Mutations in a minibinder directed at a type II haloacid dehalogenase

The target is a type II haloacid dehalogenase from Chloroflexota, and the sequence used here may represent one domain of the protein.

Target sequence: MTSAALGDIRAITLDMYGTLLDLETGFAQGFGRFLKSKGSSRHAAEVIQIWEAVYLRESMVDTMLGRGRTLFEKVRRECLSQVFSSLHVDHKPEDIERLLTTDAQVSLFPDVQEGVSALREKFTVSVLSNGDLDSLDRAISGLSIPVHKVISAEQAGAYKPHSVVYRTATEQLNLQPSQILHVAAHTWDIRGAKAFGFMGAYLNRDNIPYGGGFPQADLEITTLTELAEILGV

The binding site is largely helical, with contributions from nearby loops, and is occupied by an 84-residue minibinder.

Starting binder sequence: MRYLDYELDTLEDITDFFLDKFQDSVDNPDDFSLDELDYIEEQFEDAYEEFSGLDDPDLRAHMVMMAEIFGYEIWLIKKERRRR

This is the structural model for those sequences.
Amino acid sequence: MTSAALGDIRAITLDMYGTLLDLETGFAQGFGRFLKSKGSSRHAAEVIQIWEAVYLRESMVDTMLGRGRTLFEKVRRECLSQVFSSLHVDHKPEDIERLLTTDAQVSLFPDVQEGVSALREKFTVSVLSNGDLDSLDRAISGLSIPVHKVISAEQAGAYKPHSVVYRTATEQLNLQPSQILHVAAHTWDIRGAKAFGFMGAYLNRDNIPYGGGFPQADLEITTLTELAEILGV
Amino acid sequence: MRYLDYELDTLEDITDFFLDKFQDSVDNPDDFSLDELDYIEEQFEDAYEEFSGLDDPDLRAHMVMMAEIFGYEIWLIKKERRRR
């Protein structure tokens, strides 16, 4: 990637879940207590990882079926029930609700406040997330995340990496795709953004290689403060 | 465009390619060894590289989505198999 291409960037879009929000840590204690109470030998981290894989796949399938977007919070809850059932963990709907609300202690990754604050000195900074708009608004307000804008896949009627989500972002930002740098901790999100024409920065939270497939990320970083340094803020 | 005797000009073409190539491993995973499942995942990387030549951003995004759906399926299958 050339410094001329970086010079064209006017906005940064940020994935939310797993990129700004430390979900695995936030759910681990509640899931651990619940699994133990049910006699399960499964580790909380393992169950959370399986749950994420399932609800991300199901969100993509929901978009592929083209029958109207199911709310992300509904997909996540139904998929957690499916995961518990497949793992032979007895549960009720109120257990799911408690695990995702009162037992959850979701916080930001350590670099987020400083990194976003630095980036917004030079760029329009927006969330671009699969999360439902009201859920994103509550998290941004409750955690004081200093972004300028919030763009939800709900507004596009689909889930990432469907092109309509990235197109909706370009329309709301009033920018061309090449003027937007998308930052995400999931490779598929970077590949989807790049496929549509965004610049892509892979935020490697978990020390997982990006992989060899096209489209490649334009940047690979480990923190948002590192990104701010690269972009000269 | 054309890849492995498939015409890949529409969203449906891309869907049909993935179903034809990979659906059996999802439907009948016990017919595949862990090494064969690893090979299937490697084929996703090859497909990503080939599909970079698609001019239509909607086709490229659809390819990404199909690959991730099957990738998650294979990942889940391998995770459960390793626990046995």

On the target, a helical stretch presents the nonpolar side chains of Ile50, Ala53, Val54, Leu56, Met60, Val61 and Met64. The site continues across Pro161, Ser163, Trp188, Ala195 and Phe196 to a loop bearing Phe214, and Arg42, Arg57, Arg167 and Arg191 supply positive charge. The starting binder lays its third helix along this surface, while its second helix meets Arg191 and the Phe214 loop.

All structures and outcomes described here are computational predictions, evaluated at the interface, and none is a measurement. Each round makes one mutation in the incumbent, the best design so far, and compares the two.

Round 1 changes Glu49 to His in the binder's second helix, and the predicted affinity, set against the starting design, comes out far behind. Glu49 only grazes target Phe214, yet the His variant cannot be placed reliably on the target. So light a contact does not explain so large a loss.

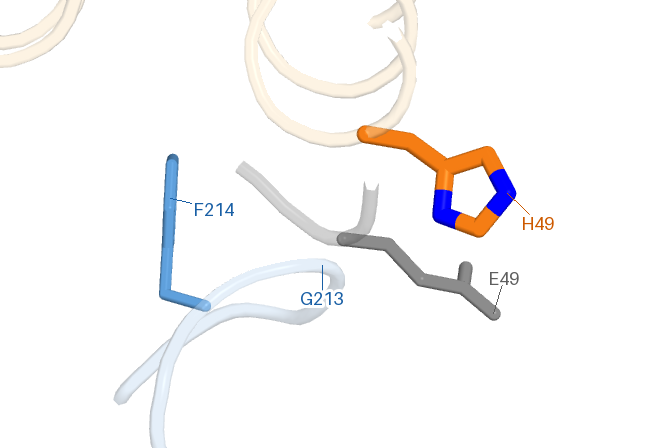
The binder's Glu49 to His mutation beside target Gly213 and Phe214, with the old side chain in gray, the new one in orange and target residues in blue. The close-ups each come from a single predicted structure, whose polar contacts are dashed; the text follows the consensus of the predictions, so the two can differ.

In round 2, the affinity of the Trp75 to Tyr variant is estimated to be close to that of the incumbent. Trp75, on the third helix, rests against target Gln49 and Ala53, whereas the smaller Tyr reaches only Ala53. The contact with Gln49 appears to add little as long as an aromatic ring still covers Ala53. Trp75 is retained.

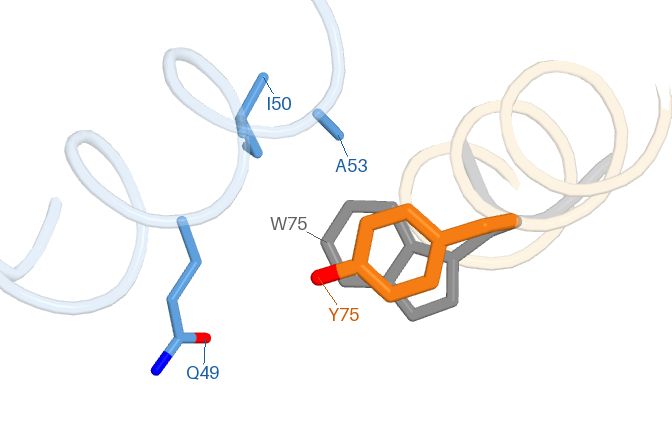
Trp75 to Tyr, shown with target Gln49, Ile50 and Ala53.

Round 3 takes Val64 to Gly, and one would expect this variant to bind far more weakly than the incumbent. Val64 projects from the third helix against target Pro161 and Arg191, and without it no dependable binding mode emerges. Gly removes the side chain and also favors helices poorly, so both lost packing and a looser helix may contribute.

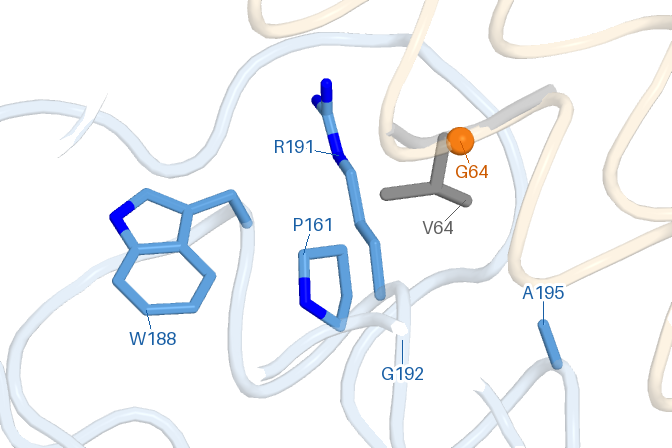
Val64 to Gly, with the variant overlaid on the earlier design's pose near target Pro161, Trp188, Arg191 and Ala195.

In round 4, Met65 to Gln greatly weakens predicted binding. The binder's Met65, also on the third helix, nestles among target Met60, Thr63, Met64, Pro161 and His162. The Gln variant yields no well-defined complex. Gln is similar in length to Met, which suggests that the difficulty lies in burying a polar amide in largely nonpolar surroundings.

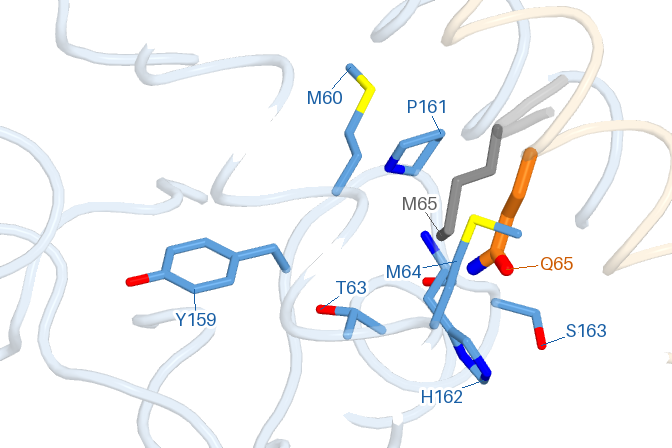
Met65 to Gln among target Met60, Thr63, Met64, Pro161 and His162.

The Val64 to Asn substitution of round 5 sharply reduces computed affinity. Where Val lies against target Pro161 and Arg191, Asn offers an amide of roughly similar size, and the binder's placement becomes uncertain. Taken with the Gly result, this implies that simply having a side chain here is insufficient and that it needs to be nonpolar.

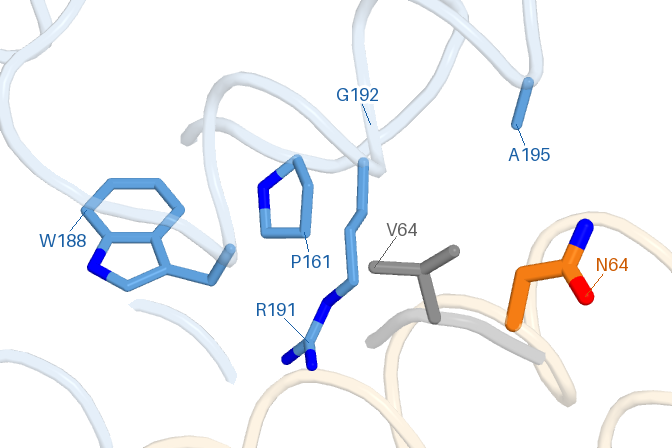
Val64 to Asn, facing target Pro161, Trp188, Arg191 and Ala195.

In round 6, Met66 to Trp is predicted to leave the design a poorer binder than the incumbent. Both the old and the new side chain at this third-helix position touch target Met64, so the contacts alone do not account for the decline. The bulky, rigid indole may adapt less well to that surface than flexible Met does.

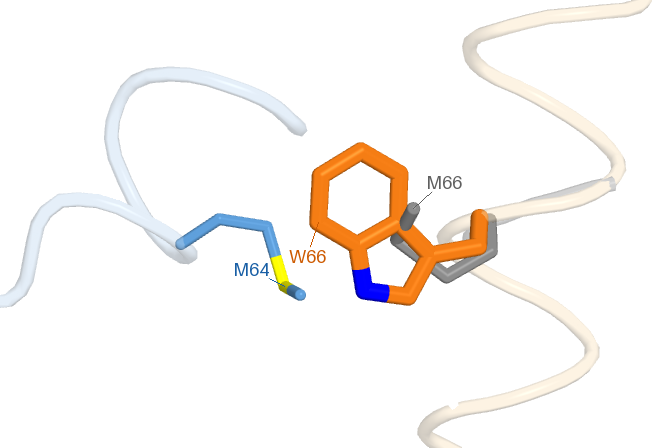
Met66 to Trp next to target Met64.

Round 7 shortens Ile69 to Ala, and the modelled affinity comes out well behind the incumbent's. From the third helix, Ile69 covers target Met60 and Val61, while the Ala variant has no clearly defined position on the target. A methyl group is probably too short to reach this hydrophobic patch and shield it from water.

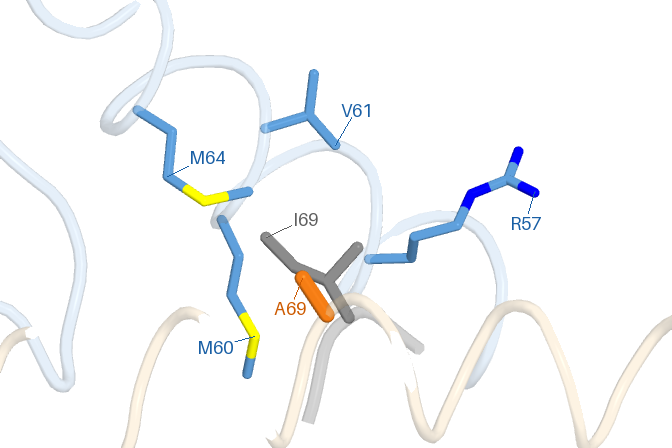
Ile69 to Ala opposite target Arg57, Met60, Val61 and Met64.

For Ala61 to Trp, in round 8, affinity is estimated to be much lower than that of the incumbent. Ala61 sits early in the third helix, close against target Ser163. No trustworthy arrangement of the two proteins is obtained with Trp, most likely because its large ring system does not fit and holds the helix away from the target.

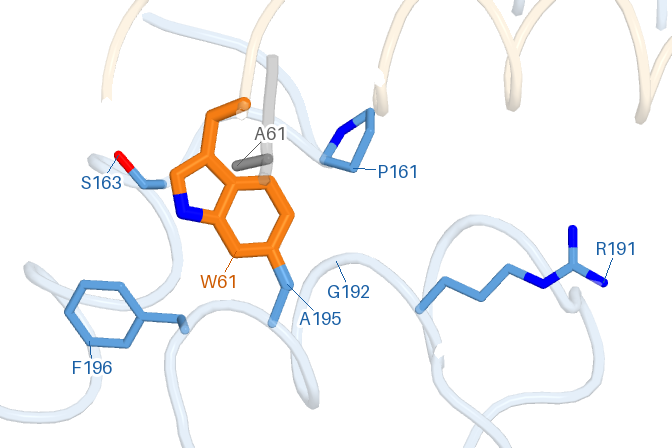
Ala61 to Trp, with target Pro161, Ser163, Ala195 and Phe196 nearby.

Round 9 converts Glu80 to Gln, a variant one would expect to bind much more weakly than the incumbent. Glu80, near the end of the third helix, forms a salt bridge with target Arg42. Gln keeps the shape but lacks the charge, and its complex cannot be modelled with confidence. Lost electrostatic attraction is a plausible cause.

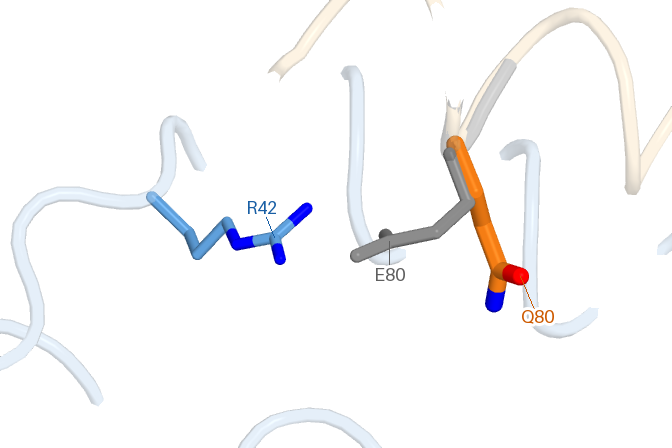
Glu80 to Gln near target Arg42, with the variant superimposed on the earlier design's pose.

In round 10, Lys79 to Arg leaves predicted binding essentially unchanged. Either side chain extends from the third helix to lie on target Ile50, and Arg adds a hydrogen bond to target Gln49. That bond brings no evident benefit, perhaps because it only replaces bonds that both groups would otherwise make with water. Lys79 stays.

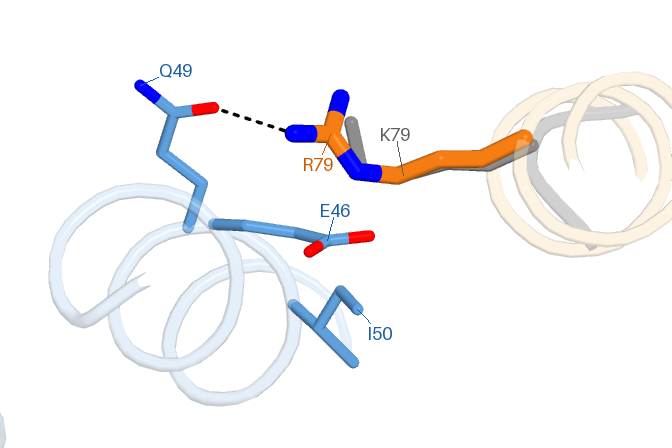
Lys79 to Arg alongside target Glu46, Gln49 and Ile50.

The Val64 to Thr substitution in round 11 severely reduces modelled affinity. Thr has nearly the shape of Val, with a hydroxyl in place of one methyl group, yet the variant finds no reliable fit. Together with Gly and Asn, this closely matched replacement suggests that the space against target Pro161 and Arg191 needs hydrocarbon and tolerates polar groups poorly. The starting design remains the incumbent.

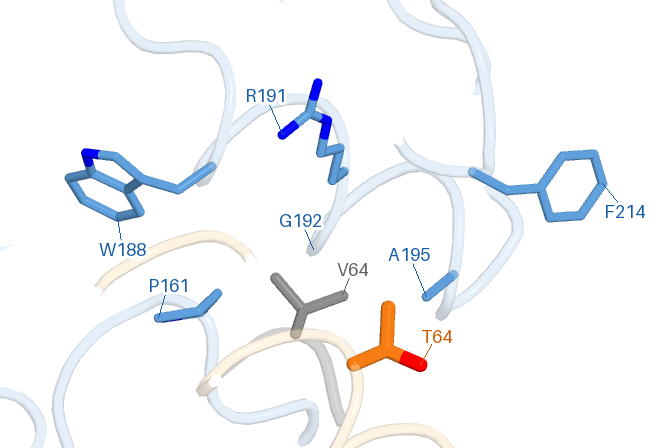
Val64 to Thr, shown with target Pro161, Trp188, Arg191, Ala195 and Phe214.

In round 12, Tyr48 to Met is predicted to make the design a better binder. Tyr48, on the second helix, contacts target Arg191, Gly213 and Phe214, whereas Met in this variant contacts only Arg191. The gain therefore does not come from reaching more of the target. A slender, flexible side chain may settle beside Arg191 more comfortably than a rigid ring. Met48 is carried forward in the new incumbent.

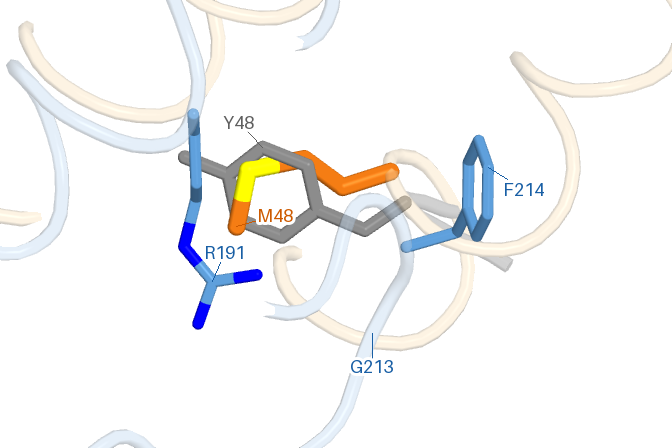
Tyr48 to Met beside target Arg191, Gly213 and Phe214.

Round 13 changes Glu68 to Met, and the computed affinity comes out far behind that of the new incumbent. There, Glu68 on the third helix lies against target Met60 and Trp188 and forms a salt bridge with target Arg191. Met could in principle supply the packing but cannot pair with the arginine, and the variant's binding mode is unresolved. The negative charge seems important at this position.

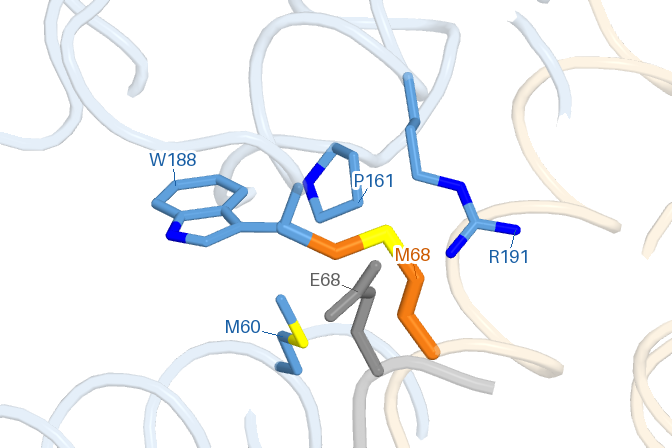
Glu68 to Met among target Met60, Pro161, Trp188 and Arg191.

In round 14, the affinity of the Phe44 to Leu variant is estimated to be higher than that of the incumbent. Neither residue at this second-helix position makes a consistent contact with the target, so the interface offers no direct explanation. The smaller side chain might alter how the binder's own helices fit together. Leu44 joins Met48 in the incumbent.

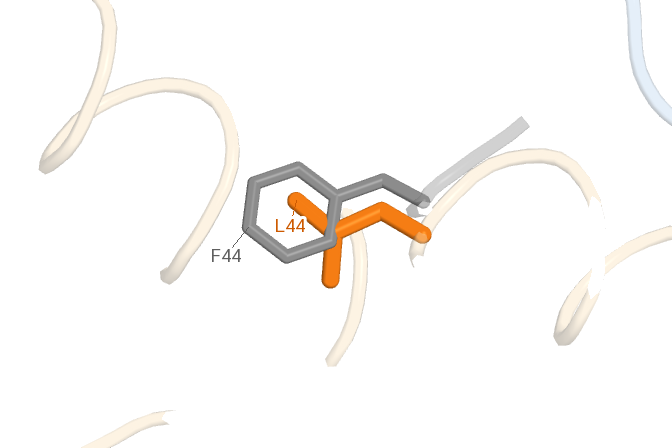
Phe44 to Leu in the binder, with no target residue near enough to be drawn.

Round 15 takes Ala61 to Thr, and one would expect the variant to bind more tightly than the incumbent. Thr keeps the contact that Ala makes with target Ser163 and also reaches target Ala195 and Phe196. Read alongside the Trp result, this points to a limited space that a modestly larger side chain can fill but a bulky one overcrowds. Thr61 is kept, together with Leu44 and Met48.

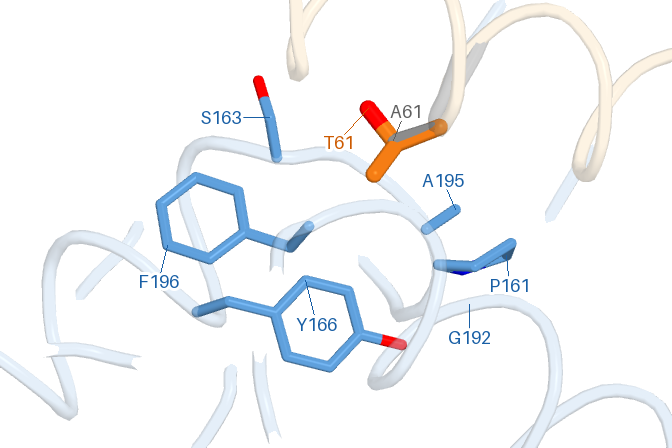
Ala61 to Thr near target Pro161, Ser163, Tyr166, Ala195 and Phe196.

In round 16, Glu68 to Asp weakens predicted binding. Asp still contacts target Arg191 and keeps the salt bridge, but the packing against target Met60 and Trp188 is lost and the binder sits differently on the target. The penalty is milder than that seen earlier for Met, which is consistent with the charge providing part of Glu's contribution and its extra methylene providing the reach. Glu68 is retained.

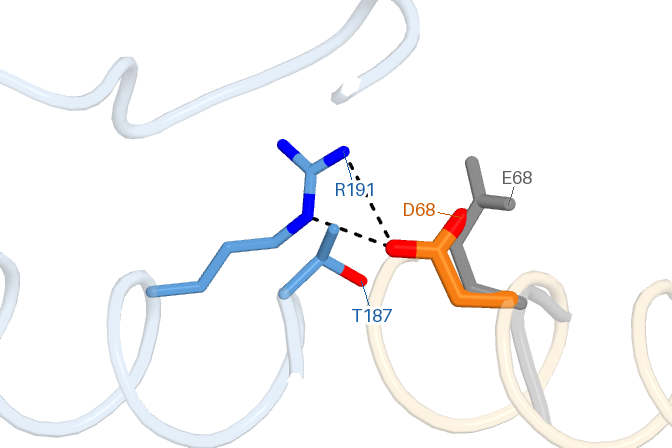
Glu68 to Asp beside target Thr187 and Arg191, with the old binder overlaid on the new pose.

The Glu49 to Asn substitution of round 17 is about neutral with respect to computed affinity. In the incumbent, Glu49 rests on target Phe214. Asn instead touches target Gly213 and hydrogen bonds to the backbone of Phe214, while the binder's Met48 loses its contact with target Arg191. These gains and losses may offset each other, and the incumbent stands.

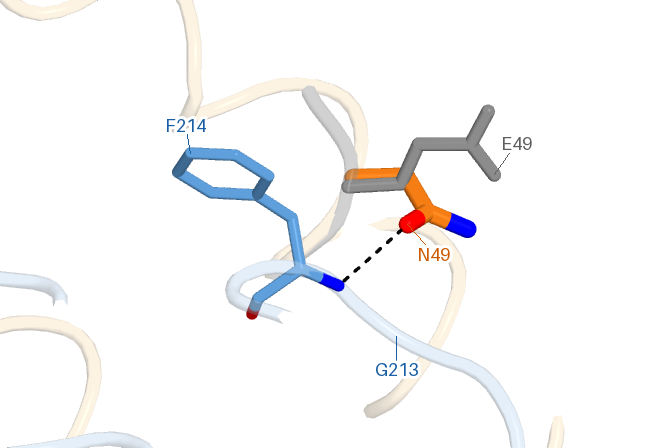
Glu49 to Asn next to target Gly213 and Phe214.

In round 18, Glu49 to Met is predicted to leave the design about as good a binder as the incumbent. Met lies on target Phe214 as Glu does. Elsewhere, binder Lys79 gains a contact with target Glu46, and binder Ile69 loses one with target Met64. With both Asn and Met tolerated, position 49 does not appear to need a charge in this background. The large loss with His, tested in the starting design, remains unexplained. Glu49 stays.

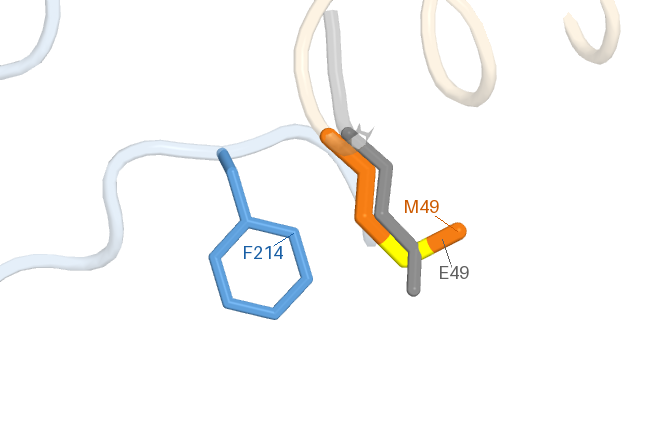
Glu49 to Met against target Phe214.

The best design overall is the one from round 15, which carries Phe44 to Leu, Tyr48 to Met and Ala61 to Thr. Its predicted binding is far better than that of the starting design, and its interface is modelled with confidence.

Final binder sequence: MRYLDYELDTLEDITDFFLDKFQDSVDNPDDFSLDELDYIEEQLEDAMEEFSGLDDPDLRTHMVMMAEIFGYEIWLIKKERRRR

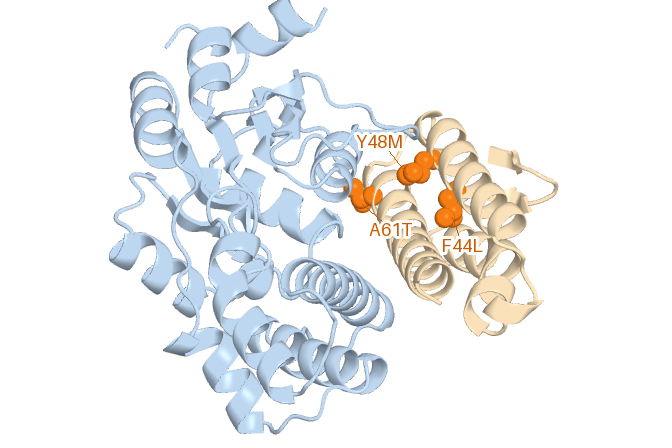
The whole final complex, with the target in pale blue, the binder in pale orange and the side chains that differ from the start as orange spheres.

For this target, the predictions favor a binder whose third helix presents a closely fitted nonpolar face. Val64 lies against target Pro161 and Arg191, Met65 among target Met60, Thr63, Met64 and Pro161, and Ile69 over target Met60 and Val61. Position 61 does best with Thr among the residues tried, a small side chain that still reaches target Ala195 and Phe196. Binder Tyr72 also spans target Ala53, Leu56, Arg57, Met60 and Trp188, although no mutation tests its importance.

Around that face, the predictions favor acidic side chains opposite the target's arginines. The clearest case is binder Glu68, which has both the charge to pair with target Arg191 and the length to reach Met60 and Trp188. Binder Asp58 and Glu73 make untested salt bridges with target Arg167 and Arg57, respectively. Glu is strongly preferred to Gln at position 80 in the starting design, though its bridge to target Arg42 is absent from the final model. On the second helix, Leu44 and Met48 are favored over the aromatic residues they replace, while Tyr at 75, Arg at 79 and Asn or Met at 49 make little difference. The changes to avoid, on these predictions, are a polar or missing side chain at binder position 64, a polar one at 65, a shortened one at 69, Trp at 61 or 66, His at 49, and a shorter or uncharged residue at 68.